# A nanobody against a Hydrogenobacter nucleotidyltransferase domain

The starting design was a 124-residue nanobody set against a nucleotidyltransferase domain-containing protein from an unclassified Hydrogenobacter. All structures and binding effects here are computed estimates, which experiments would have to confirm.

Target sequence: MEGRRYLELIGKAIEKALDRECLVVFFGSILRQDFGRGSDIDVAVFCSKPLKGHEYGRILSEFEKLPILRDIDLVDLWCVNSPEFLSKILEEGFIWKSSEGLMNLLKERLEDLRRLETKA

Starting nanobody, numbered sequentially along the chain: QVQLVESVGGLVQPGDSLRLSCAASGPTFGRLAMAWFRQVPGKEREFVSHIDIGGSTDYADSVEGRFTISRDSAKRTVYLQMNTLAPEDTAAYYCAAFLVYTTSDATRYRLASWGQGTLVTVSS

Predicted structure:
Amino acid sequence: MEGRRYLELIGKAIEKALDRECLVVFFGSILRQDFGRGSDIDVAVFCSKPLKGHEYGRILSEFEKLPILRDIDLVDLWCVNSPEFLSKILEEGFIWKSSEGLMNLLKERLEDLRRLETKA
Amino acid sequence: QVQLVESVGGLVQPGDSLRLSCAASGPTFGRLAMAWFRQVPGKEREFVSHIDIGGSTDYADSVEGRFTISRDSAKRTVYLQMNTLAPEDTAAYYCAAFLVYTTSDATRYRLASWGQGTLVTVSS
């Protein structure tokens, strides 16, 4: 229950901070049995375009207000260049908020990254 | 472990300028994105300006064109130049540092530190 509460608090903080709809995906140890007292929380966002500086600032400021004593790391999936990692996020991540259009855009980006990798 | 030391604020007249500074301690200045926020008592803290590790800047609509954020890596300091101040700019101004770090899989942002706040008062 504590982990589910963290996901809800963090997801709502991201929604409050952003003026636009974005995917919100949790990954890493918060989804596993080894999530413990010292574990950081990993959350990713994917919007129609990369996050701007003020959006990072607003999100991280909202995180500071939460009753969560763990560090929360924020990742913009536009800044992920590894198709293996992006695929892992899509396959194993917990999608807290989604839209069909953004999910399709993310899958398209994954395929583009795979094409670049095979050319190398 | 990042400590932020803000300049002293002040009491100024409408139309005046004031420059705030925020010096960051520690070996990681090049990995810090820096921002300014402000807060009027009884209201939520609001974003003012941001400068990323690459030097790109961003501003709230209410201050764009009047305020300028800049950084000096040699002095490990971020500045906020505030021109054409109005009574509506009266607030406690806080600098904030965000650690930007890259692991093998992703670049991550997290909040590193807040300054203690600096009061700026623009007389009405």

The nanobody's framework and CDR2 lay along the target helix that includes G53, H54, G57, S61 and E64. Its CDR3 loop ran beside the target's I72–V75 strand, reaching the acidic D40, D42, D71 and D73 and, farther over, F85. Each mutant was built from the current lead, initially this design, and compared with it.

## CDR3 along the target's strand

The first replacement was D105→Y, at a binder aspartate resting against the target's F85. It was predicted to destabilize the complex. The tyrosine touched both S82 and F85, but the binder's Y101 stopped packing against D73, so the bulky ring may have nudged the loop out of place.

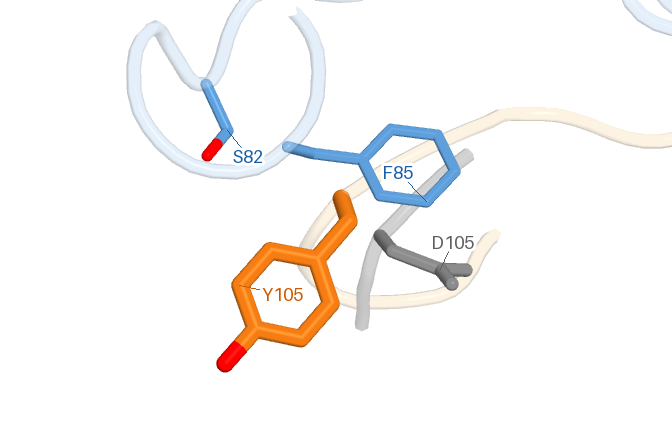
D105→Y beside the target's S82 and F85, with the old side chain in gray, the new one in orange and target residues in blue. These views use one predicted model apiece and draw its polar contacts as dashes; a bond that most other predictions lack is treated as absent in the text.

R108→N replaced a binder arginine that formed salt bridges with the target's D42 and D73. This was computed to be strongly unfavorable. Asparagine only grazed D73, L74 and V75, and the binder's A106 lost contact with V75. A short, neutral side chain probably lacks both the reach and the charge this acidic patch calls for.

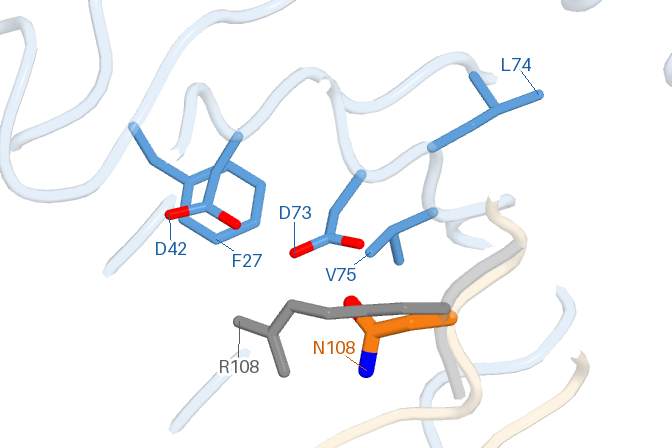
R108→N with the target's F27, D42, D73, L74 and V75.

Next came Y109→L + L111→I. The binder's Y109 lay against the target's Y56 and made a backbone hydrogen bond with L74, while L111 leaned on E64. Together they were predicted to destabilize the complex. L109 kept the backbone bond and touched Y56 and L60, whereas I111 merely brushed L60 and E64. Looser packing at 111 is a plausible cause, though neither replacement was tested alone.

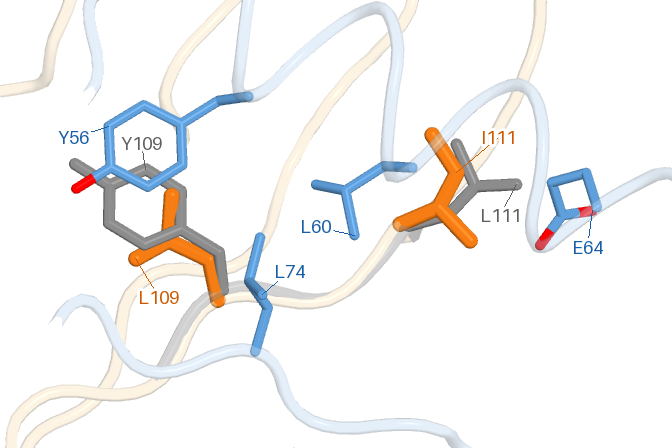
Y109→L + L111→I with the target's Y56, L60, E64 and L74.

Y101→R changed a binder tyrosine that sat against the target's D73 and hydrogen-bonded to it. The mutant was predicted to stabilize the complex and became the current lead. Arginine formed a salt bridge with D73, and its positive charge likely suits this cluster of aspartates better than a neutral hydroxyl does.

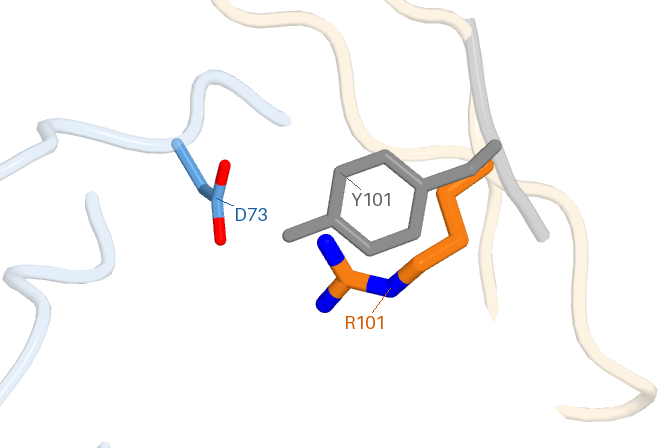
Y101→R with the target's D73.

## The helix face and the edges of the site

In F98→N + Y109→R, the binder gave up a phenylalanine that covered the target's G57 and L60, along with the tyrosine beside Y56. The pair was computed to be highly unfavorable. The nanobody could no longer be placed reliably, so no new contacts can be described. Swapping both aromatic rings for polar groups may have removed too much hydrophobic surface.

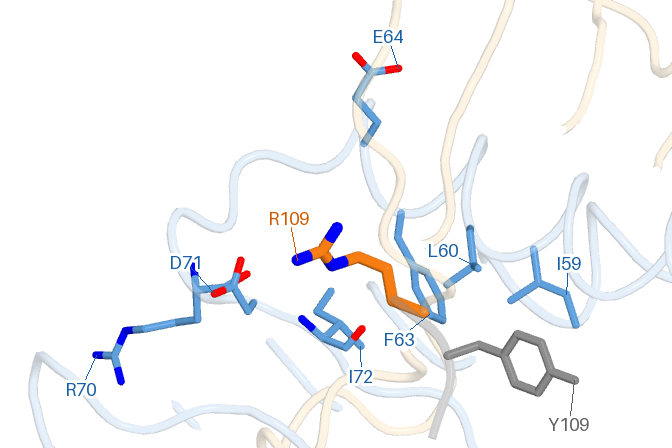
Y109→R, laid onto the earlier design's pose, with the target's I59, L60, F63, E64, R70, D71 and I72.

A33→L enlarged a CDR1 residue that only just reached the target's Y56. It was predicted to destabilize the complex greatly. Leucine made no lasting contact with the target, and the contacts do not explain so large an effect. It may have crowded the nanobody's own loops.

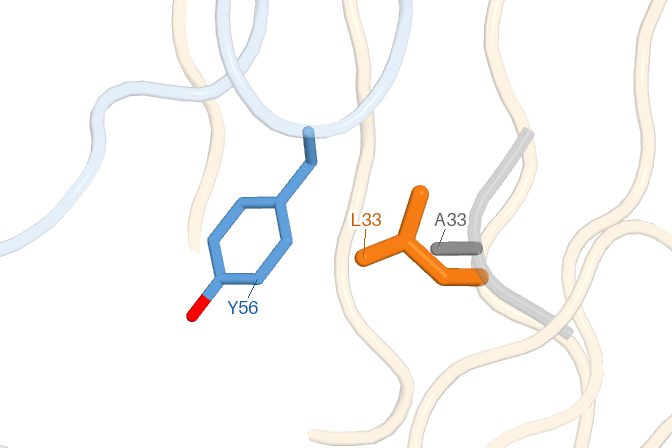
A33→L near the target's Y56.

A112→D put a charge at a CDR3 position with no regular target contact. The computed effect was essentially neutral, and the current lead was kept. The aspartate also stayed clear of the target, which probably explains the tolerance, although the binder's D58 picked up packing against H54.

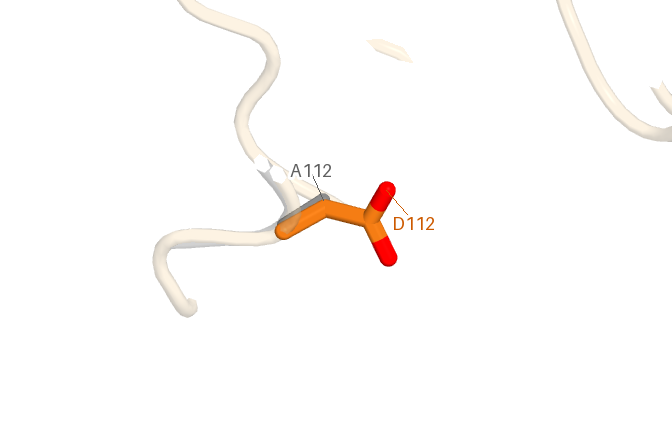
A112→D, with no target residue close enough to draw.

T107→Y replaced a binder threonine in light contact with the target's L74 and V75. This was computed to be unfavorable. The tyrosine skimmed the same residues and C79, apparently adding bulk without finding a snug fit.

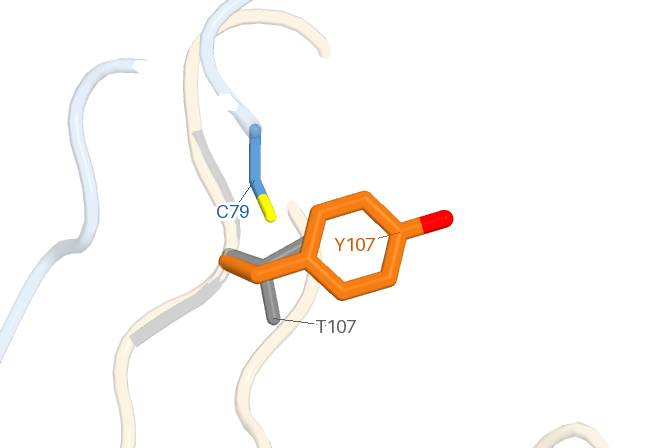
T107→Y near the target's C79.

## The patch around F85

D105→V returned to the binder aspartate against the target's F85. It was predicted to stabilize the complex, and the current lead now carried both R101 and V105. Valine touched S82 and F85. Elsewhere, the binder's D58 gained packing against H54 and its W114 lost a hydrogen bond to E64. Tyrosine had reached the same residues at 105, so the benefit probably came from removing a charge beside an aromatic ring while staying compact.

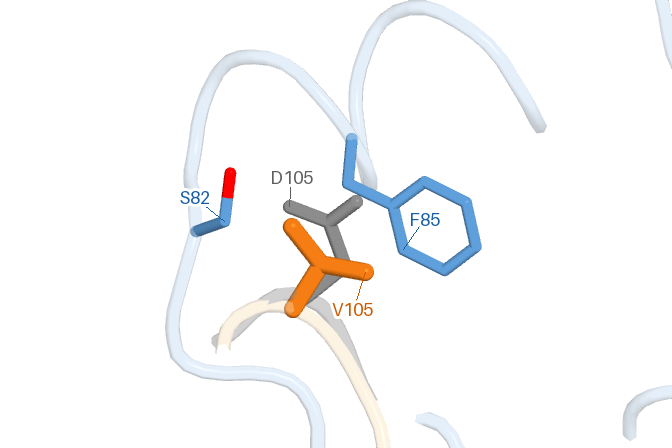
D105→V with the target's S82 and F85.

## Around the target's Y56

Y109→R was then tried alone, replacing the binder tyrosine that met Y56 and bonded through its backbone to L74. The result was computed to be unfavorable. Arginine kept those contacts and added a hydrogen bond to Y56. However, the binder's H50 and D52, which both hydrogen-bonded to Y56 in the current lead, lost their hold on it. The long, charged side chain may have displaced these partners. The milder penalty suggests that F98→N contributed to the earlier double mutant's result.

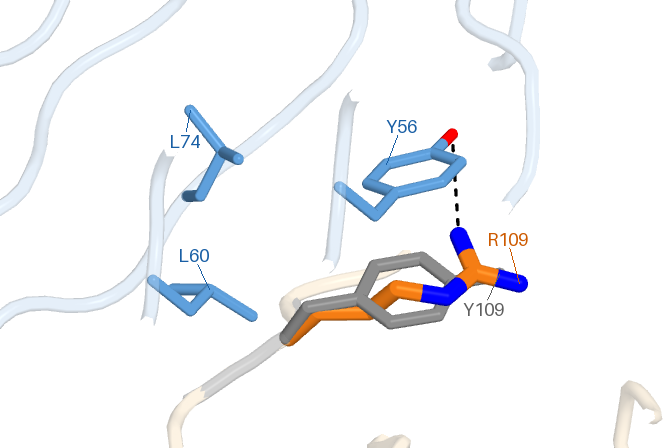
Y109→R with the target's Y56, L60 and L74.

H50→K changed the CDR2 histidine that lay against the target's G53 and Y56 and hydrogen-bonded to the latter. It was predicted to be strongly destabilizing. Lysine hardly reached either residue. The binder's F47 gained contact with G53, but its F37–S61 contact, E44–K16 salt bridge and D52–Y56 hydrogen bond with the target all disappeared. A charge at this uncharged spot may have shifted the nanobody along the helix.

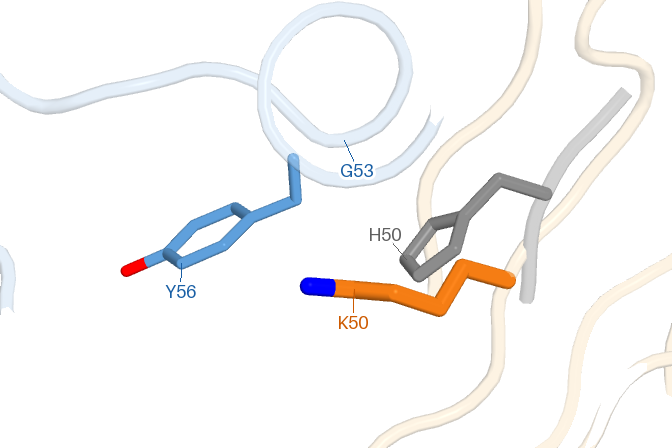
H50→K with the target's G53 and Y56.

D52→N neutralized the binder aspartate that hydrogen-bonded to the target's Y56. This was computed to be unfavorable. Asparagine held no steady contact with the target, although the binder's W114 regained its bond to E64. An amide is a weaker hydrogen-bond acceptor than a carboxylate, which could account for the loss.

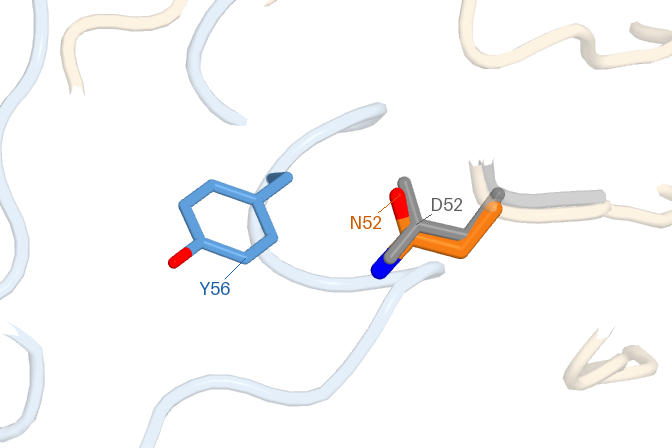
D52→N with the target's Y56.

R101→T + Y109→K replaced both the binder arginine paired with the target's D73 and the tyrosine next to Y56 and L74. A large destabilization was predicted. Threonine lost touch with the target. Lysine retained the Y56 contact and backbone bond, but the binder's H50 and D52 again let go of Y56. Both the missing salt bridge and the charge at 109 probably mattered, in unknown proportions.

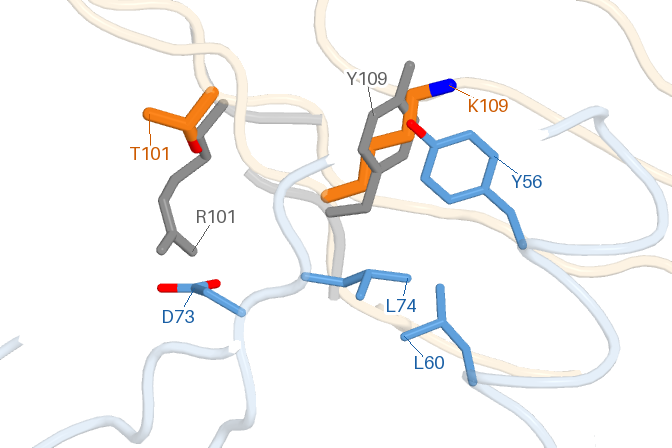
R101→T + Y109→K with the target's Y56, L60, D73 and L74.

H50→I + Y109→V changed the binder histidine touching the target's G53 and Y56, and the tyrosine touching Y56 and L74. The pair was computed to be favorable, and both joined the current lead. I50 rested on G53, while V109 fitted against Y56 and L60 and kept the backbone bond. The binder's W114 recovered its bond to E64. Neither position 50 nor D52 still hydrogen-bonded to Y56, so those bonds appear dispensable here. Compact hydrophobic packing may have compensated, but neither replacement can be credited alone.

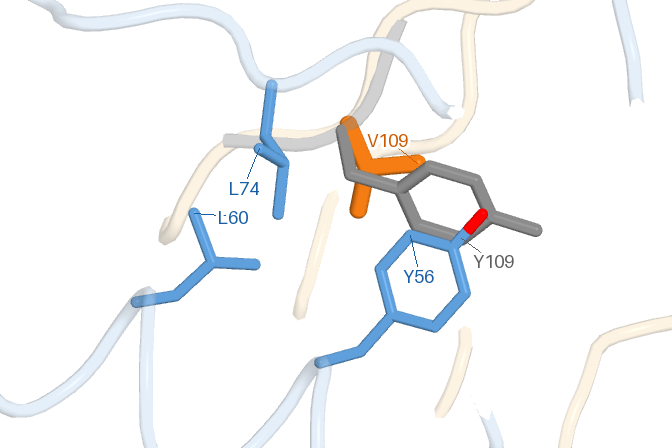
Y109→V with the target's Y56, L60 and L74.

## Beside S82 and F85

V105→S replaced the binder valine lying against the target's S82 and F85. It was predicted to leave stability about the same, so valine stayed. Serine touched only F85, while the binder's A106 made contact with V75. Being small and uncharged seems to matter more here than being hydrophobic.

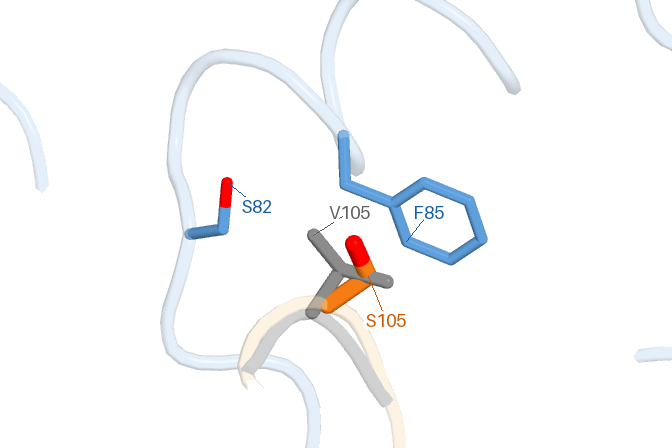
V105→S with the target's S82 and F85.

## What this target wants

The best design overall carried H50→I + Y101→R + D105→V + Y109→V. It had a confidently modelled interface and was predicted to form a far more stable complex than the starting design.

Final nanobody: QVQLVESVGGLVQPGDSLRLSCAASGPTFGRLAMAWFRQVPGKEREFVSIIDIGGSTDYADSVEGRFTISRDSAKRTVYLQMNTLAPEDTAAYYCAAFLVRTTSVATRVRLASWGQGTLVTVSS

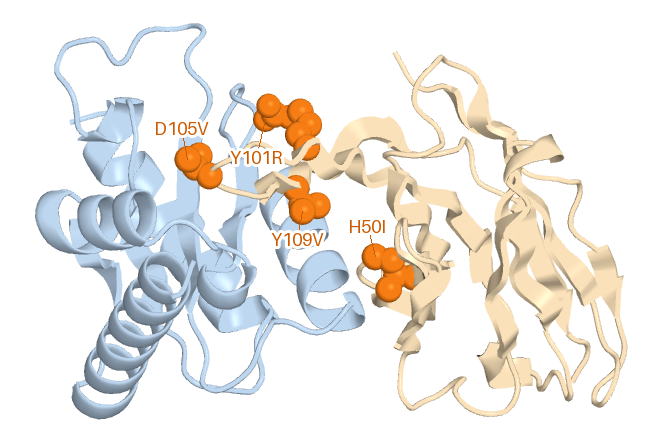
The final complex, with the target in pale blue, the binder in pale orange and side chains that differ from the start as orange spheres.

The predictions favor arginines at binder positions 101 and 108, facing the target's D73 and D42. The binder's R110, never varied, also paired with D40, D71 and D73. Beside the target's F85, they favor a small, uncharged residue at 105.

Along the helix, they favor hydrophobic side chains: I50 and V109 as a pair, with F98 and L111 retained. Every side chain modelled at 109 in a reliable pose kept the backbone bond to the target's L74. The binder's F37, E44, F47, D58 and W114 completed the interface but went untested.

The predictions argue against positive charge at 50 or 109, extra bulk at 33, 105 or 107, a short neutral residue at 108, and asparagine at 52, at least alongside H50.